The target is a bacterial nucleotidyltransferase domain protein.

Target sequence: MNAAMRDRQDIVNKIKESLVKVYNPSSIYIFVSYAWGTPDEDSDLDFAVIVPDSDLTMAERIRLSYKDLWGIGIPTDILVYTESEIQERLQYKSSLQYKIIHEGSKIYEAA

Starting minibinder sequence: SKEEAAKFAVFLGFKMRKFLRVDASKITEDDEPRLAMLLALIEDAAKDPELKAAVKEAGLGDSLKRMKKLLDEMIKLGKLPEIAKKIKKSLDKI

In silico complex, binder last:
Amino acid sequence: MNAAMRDRQDIVNKIKESLVKVYNPSSIYIFVSYAWGTPDEDSDLDFAVIVPDSDLTMAERIRLSYKDLWGIGIPTDILVYTESEIQERLQYKSSLQYKIIHEGSKIYEAA
Amino acid sequence: SKEEAAKFAVFLGFKMRKFLRVDASKITEDDEPRLAMLLALIEDAAKDPELKAAVKEAGLGDSLKRMKKLLDEMIKLGKLPEIAKKIKKSLDKI
Repeated sequence: MNAAMRDRQDIVNKIKESLVKVYNPSSIYIFVSYAWGTPDEDSDLDFAVIVPDSDLTMAERIRLSYKDLWGIGIPTDILVYTESEIQERLQYKSSLQYKIIHEGSKIYEAA
Repeated sequence: SKEEAAKFAVFLGFKMRKFLRVDASKITEDDEPRLAMLLALIEDAAKDPELKAAVKEAGLGDSLKRMKKLLDEMIKLGKLPEIAKKIKKSLDKI
């Protein structure tokens, strides 16, 4: 593993630890997104956080943690779904949520 | 602090740049979570004088104007119009 790959893994681990602390999630996935429907070489490395339940909107959920993103200095998004929101969208194979689960990498799962 | 506000403005600028690459006609439901991130950032900039000042100091005025135009097109085309309206309302306060 070269130094650039180690640095990326360290950053991913830092974000994962923060997300676990903030959200106490069921699971976290990382995935590469095609920003705004257009793929390019600058595609973000994004985090999908799955929580058991929430009374918050997506924007409210994201606001709980996004200052940690500012401090890291890399372009990334945090998406925060409930389990029911994911389950509803998994029936559509073209959905972003389906792609997250089937093309992404699970980097955390609660016991 | 002024340092945190500057980091915020850089982060917002990056997210707006990605959004501005897209034709409104190509927006789909898959883009809603990223618009939620933009909404959170814009709402905070509208409410916090230090963040608002940092956005102005970073020279994001042209990007904000272009984003407002793109959001207007999204609303006209019926592409995620509800979240686009929320973002536009907050932009009007910056």

All structures and effects on binding described here are a prediction model's plausible guesses, not measurements.

If K15Y and L39H are applied to the binder, predicted binding stays about flat. On helix 1, Tyr15 gives up lysine's salt bridge to target Asp77 and hydrogen bond to the Thr76 backbone, and instead lies against Asp77 and hydrogen-bonds to it. On helix 2, Leu39 only grazes the target, and His39 makes no lasting contact. The starting design remains the running best.

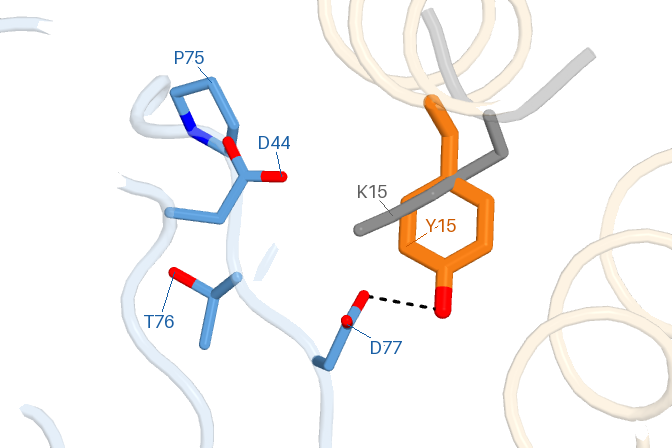
K15Y near target Thr76 and Asp77, with the old side chain in gray, the new one in orange and target residues in blue. In every panel, a dashed line is a polar contact in that particular model; the text counts only contacts that most of the models share.

E4L and K15Q in the binder: a better predicted binder than the running best. Leu4, early in helix 1, rests against target Trp70, an aromatic surface that glutamate hardly reached. Gln15 keeps the hydrogen bond to the target's Thr76 backbone, while binder Lys18 takes over the salt bridge to Asp77 and binder Phe14 reaches target Ile74. Added nonpolar contact may explain the gain, though neither mutation is tested alone. Both are carried forward.

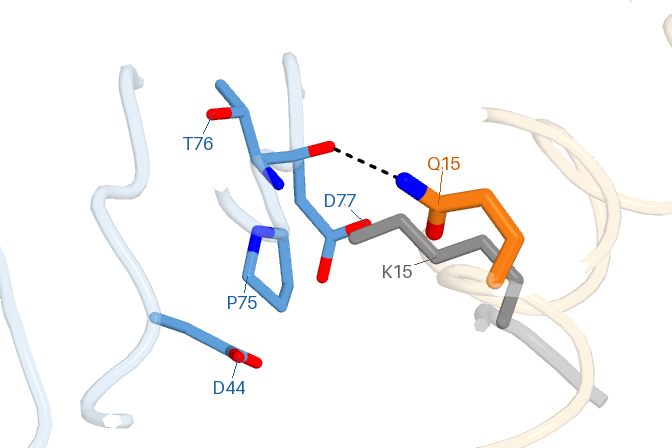
K15Q beside target Pro75, Thr76 and Asp77.

Binding after A40G and L41N is predicted to be worse than that of the running best. On helix 2, Gly40 loses alanine's packing and backbone hydrogen bond with target Tyr66, while Asn41 meets that ring with a polar amide. Helix 1 also loses contacts with target Leu69, Ile74 and Thr76. Glycine and asparagine both form helices poorly, so reduced helix stability may compound the loss of nonpolar surface. Neither is kept.

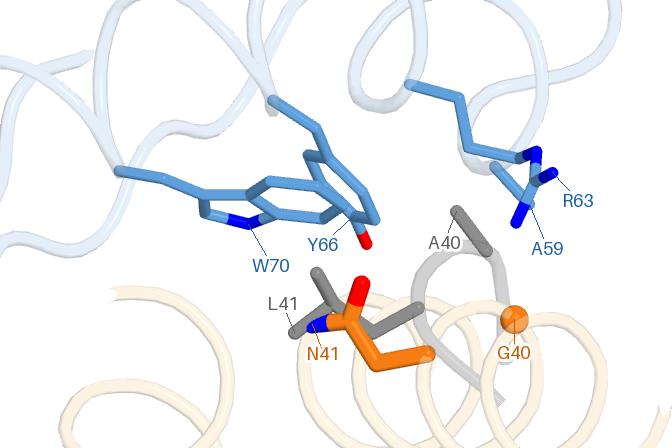
A40G and L41N near target Arg63, Tyr66 and Trp70.

If Q15N and A40G are applied, binding is expected to go down. Asn15, a carbon shorter than glutamine, loses the hydrogen bond to the target's Thr76 backbone, and Gly40 only brushes target Arg63 and Tyr66. Both steps containing Gly40 fare worse, suggesting that this position needs a side chain, although each includes another mutation. The pair is dropped.

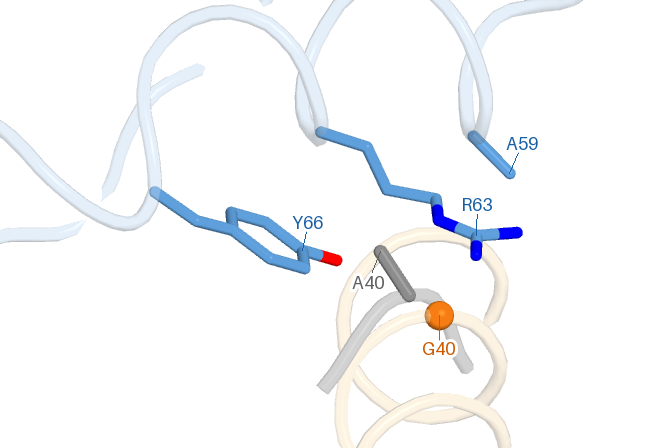
A40G facing target Ala59, Arg63 and Tyr66.

D30S and E43Q, at opposite ends of helix 2, give a poorer predicted binder than the running best. Ser30 still touches target Leu96. Gln43 hydrogen-bonds to target Arg63 but cannot supply glutamate's salt bridge. That lost charge pair is a plausible cause, despite a new one between binder Glu29 and target Arg89, but this step cannot separate the mutations. Neither is retained.

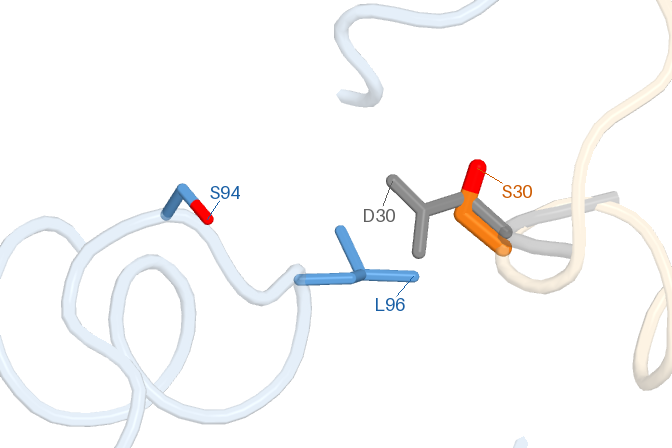
D30S beside target Ser94 and Leu96.

Computed binding after D31H is better than that of the running best. Asp31, near the start of helix 2, has no stable target contact at this stage. Histidine lays its ring against target Ala35 and Trp36 and hydrogen-bonds to the Ala35 backbone, apparently putting an idle position to work on this loop. Binder Lys18 also reaches Trp36 and trades a salt bridge with target Asp44 for one with Asp46. D31H is carried forward.

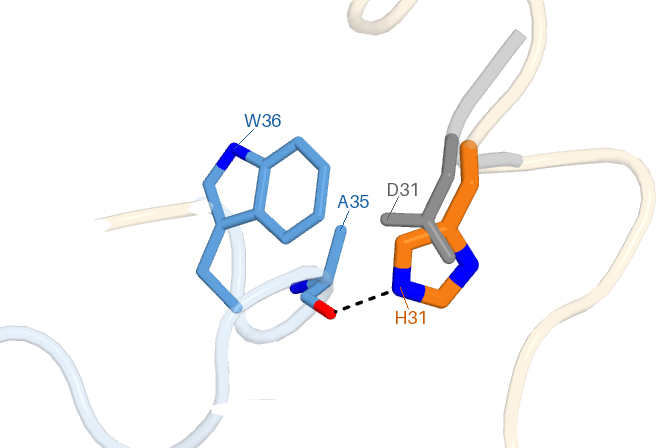
D31H beside target Ala35 and Trp36.

If R34Y and A40V are applied to helix 2, predicted binding goes up. Arg34 formed salt bridges with target Asp46 and Asp77. Tyr34 gives these up, but hydrogen-bonds to target Ser33 and Asp46 and fits its ring among Ala35, Trp36, Asp77 and Leu79, a mixed surface that seems suited to a polar aromatic. Val40 spreads across target Ala59, Ile62, Arg63 and Tyr66, covering more than alanine did. Either mutation could drive the gain, and both are kept.

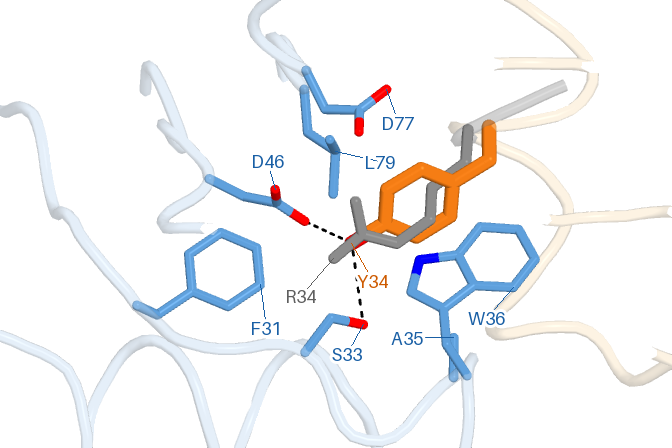
R34Y among target Ser33, Ala35, Trp36, Asp46, Asp77 and Leu79.

Q15M and A36E in the binder: a poorer modelled binder than the running best. Gln15 by now hydrogen-bonds to target Asp77, which methionine's side chain cannot do. Glu36, on helix 2, touches target Met58 and Ala59 as alanine did, but brings a charge to that nonpolar patch. Either the missing bond or the unpaired charge could be responsible, and both mutations are discarded.

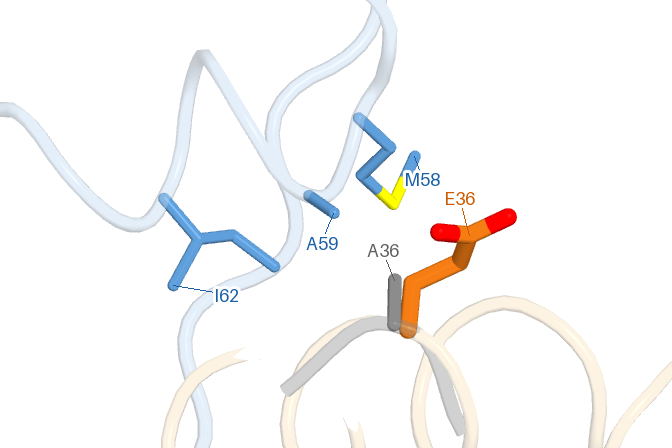
A36E near target Met58, Ala59 and Ile62.

Predicted binding after L41F is on par with that of the running best. Phenylalanine leans on target Tyr66 just as leucine does. Along helix 1, contacts with target Leu69, Gly71 and Ile74 appear while one with Thr76 disappears. The larger ring seems to offer no net advantage, so Leu41 stays.

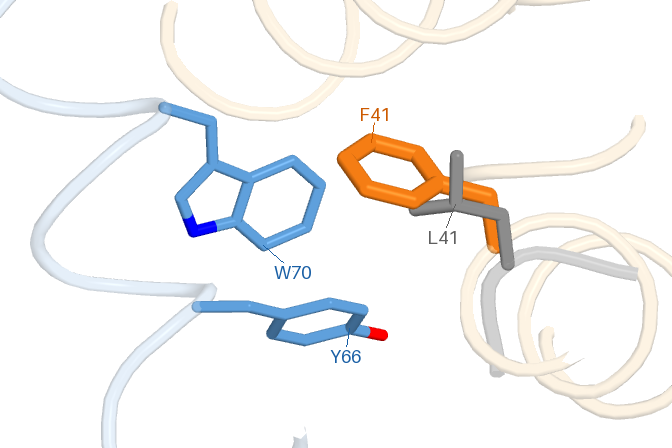
L41F beside target Tyr66 and Trp70.

If P33K is applied, modelled binding goes down. Pro33, early in helix 2, sits against target Met58 and Leu79. Lysine keeps Met58 and exchanges Leu79 for Tyr81, but finds no salt bridge, and binder Gln15 loses its hydrogen bond to target Asp77. A long, positive side chain may be a poor match for this largely nonpolar patch. Proline is retained.

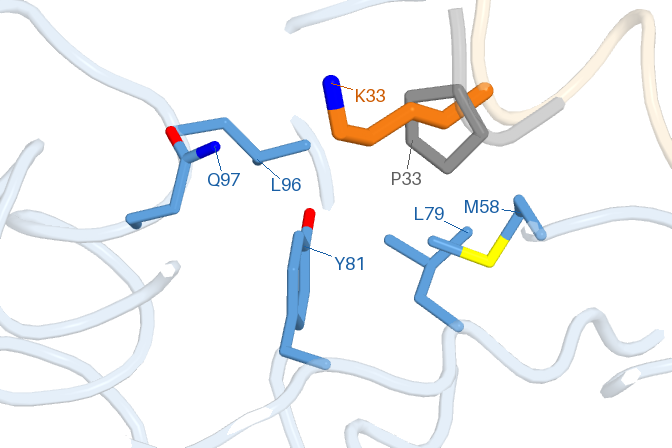
P33K near target Met58, Leu79 and Tyr81.

L4M leaves the binder on par with the running best in predicted binding. Methionine covers target Trp70 as leucine does, and no other contacts change. This spot appears to accept either nonpolar side chain, and Leu4 stays.

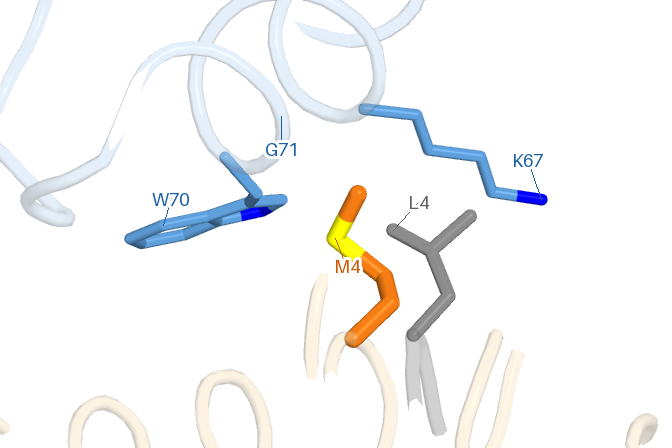
L4M near target Lys67, Trp70 and Gly71.

Binding after M37E and V40F is predicted to be far worse than that of the running best. The variant cannot be placed reliably on the target, so its contacts are unknown. Binder Met37 and Val40 both lay against target Ile62, and adding a charge and a bulky ring there could disrupt the close fit of helix 2. Neither mutation is kept.

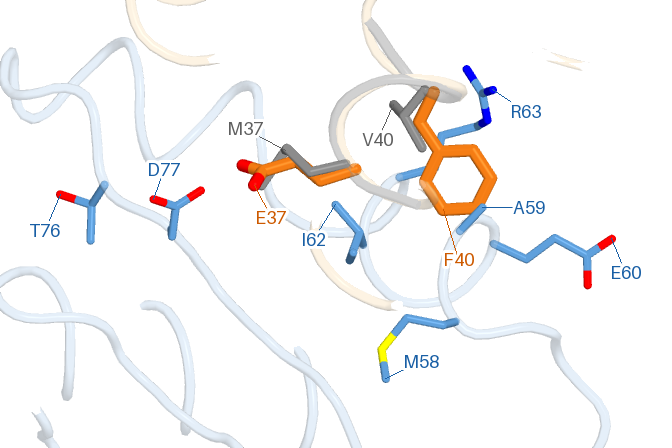
M37E and V40F laid onto the earlier design's pose, near target Ala59, Ile62, Arg63 and Asp77.

If F11Y and D44Y are applied, binding is expected to fall. On helix 1, Tyr11 gains hydrogen bonds to target Asp77 and the Thr76 backbone but leaves Trp70. On helix 2, Tyr44 merely rests on target Arg63, whereas binder Asp44 formed a salt bridge with it and a hydrogen bond with target Tyr66. The losses apparently outweigh the new bonds, though each mutation's share is unclear. Both are dropped.

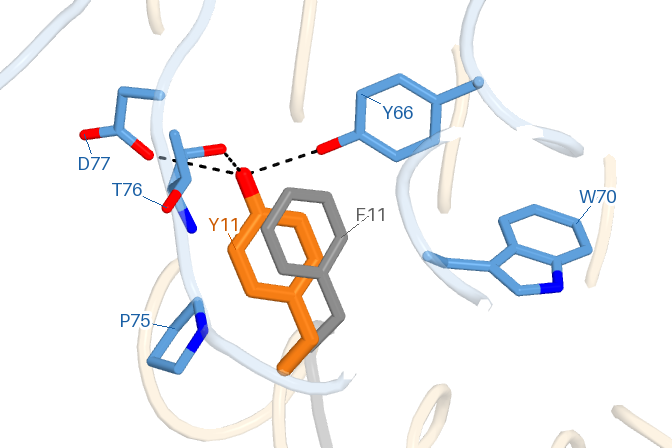
F11Y among target Trp70, Pro75, Thr76 and Asp77.

F11N and V40Y in the binder: a far poorer predicted binder than the running best. Asn11 touches target Trp70 but loses Pro75 and Thr76. Tyr40 hydrogen-bonds to target Arg63 and still meets Tyr66, yet loses Ala59 and Ile62, and binder Glu43 no longer pairs with Arg63. A large ring at position 40 again accompanies a large drop, suggesting limited room without proving it. The running best is unchanged.

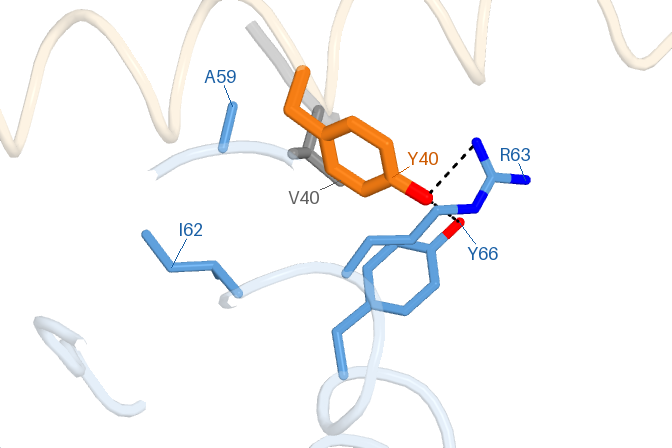
V40Y facing target Ala59, Ile62, Arg63 and Tyr66.

Computed binding after P33A is about level with that of the running best. Alanine keeps target Leu79 and trades Met58 for Tyr81. The proline ring therefore seems dispensable, and the earlier lysine result more likely reflects length or charge. Pro33 stays.

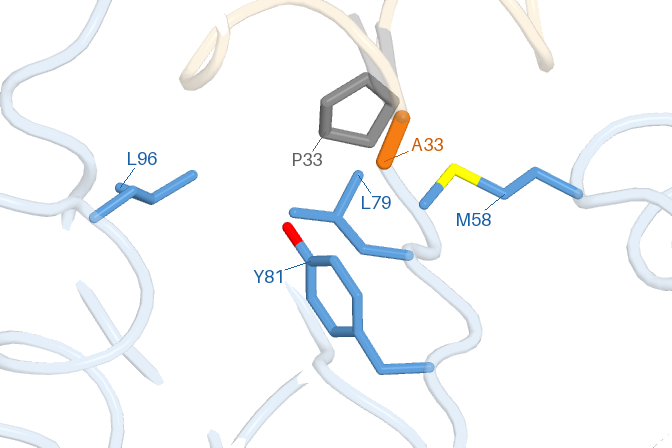
P33A near target Met58, Leu79 and Tyr81.

If E43K is applied, predicted binding goes down sharply. The salt bridge from binder Glu43 to target Arg63 disappears, and Lys43 finds no consistent partner. This single mutation isolates the position: reversing the charge removes an attraction and probably adds repulsion. It also fits the milder decline in the step containing neutral Gln43. Glutamate is retained.

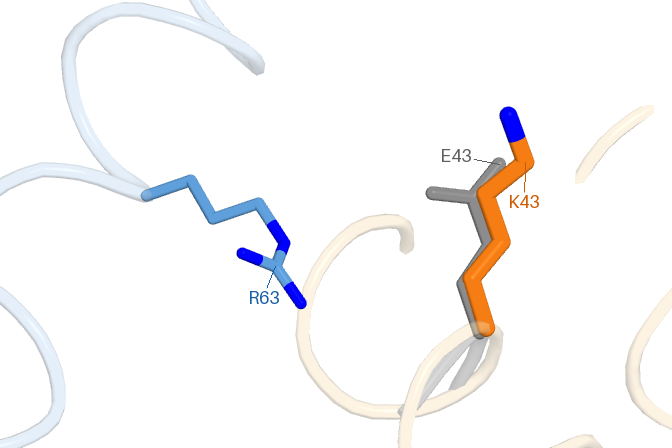
E43K opposite target Arg63.

F11L and P33D together give a binder expected to be on par with the running best. Leu11 keeps target Pro75 but loses Trp70 and Thr76, while binder Leu51 on helix 3 picks up Trp70. Asp33 leaves target Leu79 and hydrogen-bonds to Tyr81 and Gln97, so a short, charged residue can find partners here. The mutations may each be neutral or may offset one another, and neither is adopted.

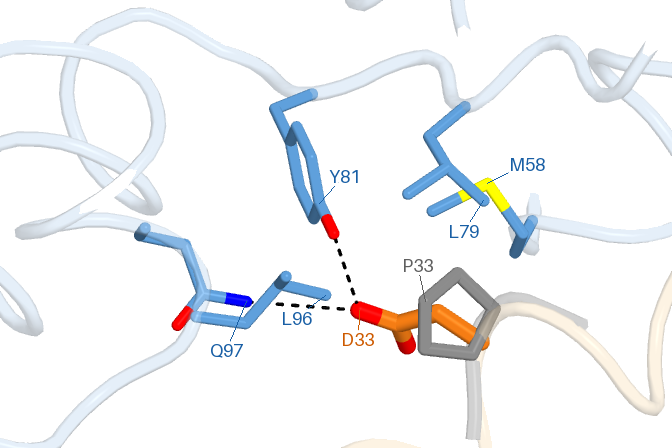
P33D among target Met58, Leu79, Tyr81 and Gln97.

Modelled binding after V40Q is far worse than that of the running best. Glutamine still reaches target Ala59 and Arg63 but loses Ile62 and Tyr66. Nearby, binder Glu43 loses its salt bridge to Arg63, and binder Asp44 its hydrogen bond to Tyr66. A longer, polar side chain at position 40 thus seems enough to unsettle this end of helix 2. Val40 stays.

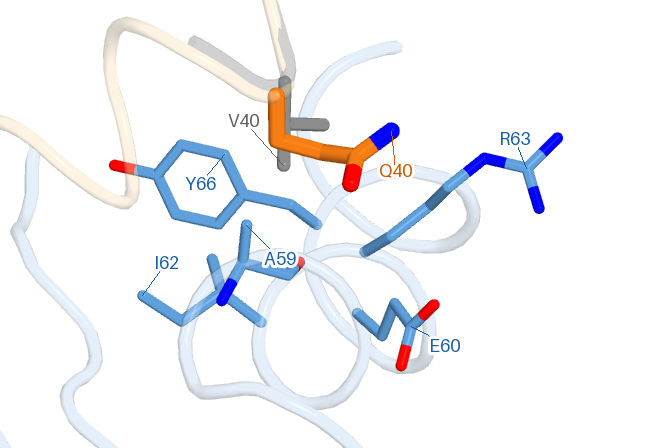
V40Q facing target Ala59, Ile62, Arg63 and Tyr66.

If L41T is applied, predicted binding goes up. The smaller threonine only skims target Tyr66, while binder Phe11 shifts from target Pro75 and Thr76 onto Tyr66 and Leu69. Binder Lys7 reaches target Gly71, and binder Val40 loses target Ile62. Threonine's own contacts do not explain the gain, but it may leave room for Phe11. L41T is carried forward.

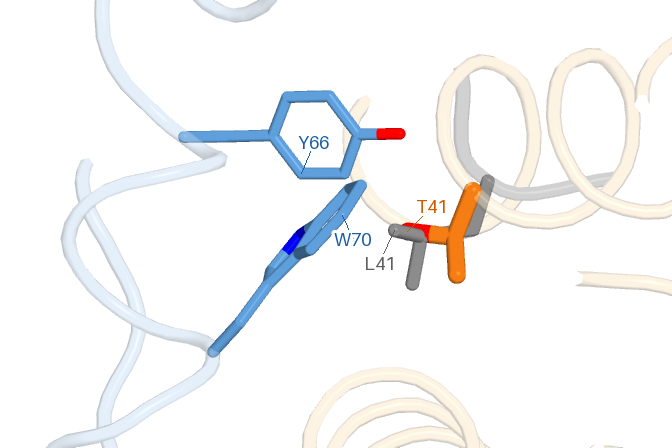
L41T beside target Tyr66 and Trp70.

The best design overall carries E4L, K15Q, D31H, R34Y, A40V and L41T. It is predicted to bind far better than the starting design, and its interface is modelled with confidence.

Final sequence: SKELAAKFAVFLGFQMRKFLRVDASKITEDHEPYLAMLLVTIEDAAKDPELKAAVKEAGLGDSLKRMKKLLDEMIKLGKLPEIAKKIKKSLDKI

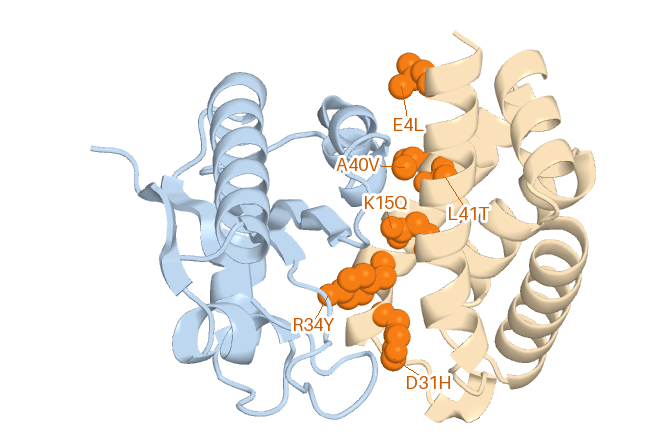
The final complex, with the target in pale blue, the binder in pale orange and side chains that differ from the start as orange spheres.

The predictions favor a binder whose helix 2 fits closely against target Arg63 and Tyr66. The clearest preferences are a compact, nonpolar valine at binder position 40 and an acid at 43. Binder Met37 and Asp44 also look worth keeping, although each was changed only in a pair. Toward the target's Ala35 and Trp36 loop, the predictions favor rings that can also hydrogen-bond: His31, supported on its own, and Tyr34, which arrived with Val40.

On helix 1, the favored pattern is nonpolar Leu4, Phe8 and Phe11 around target Trp70, with binder Gln15 and Lys18 providing a hydrogen bond and a positive charge for target Asp77. Binder position 41 does better with threonine than with leucine or phenylalanine, position 4 also accepts methionine, and position 33 accepts proline or alanine.

The predictions argue most directly against glutamine at binder position 40 and lysine at 43 or 33. Paired mutations also caution against glycine or aromatic rings at 40, glutamate at 36 or 37, and side chains at 15 that give up its hydrogen bond.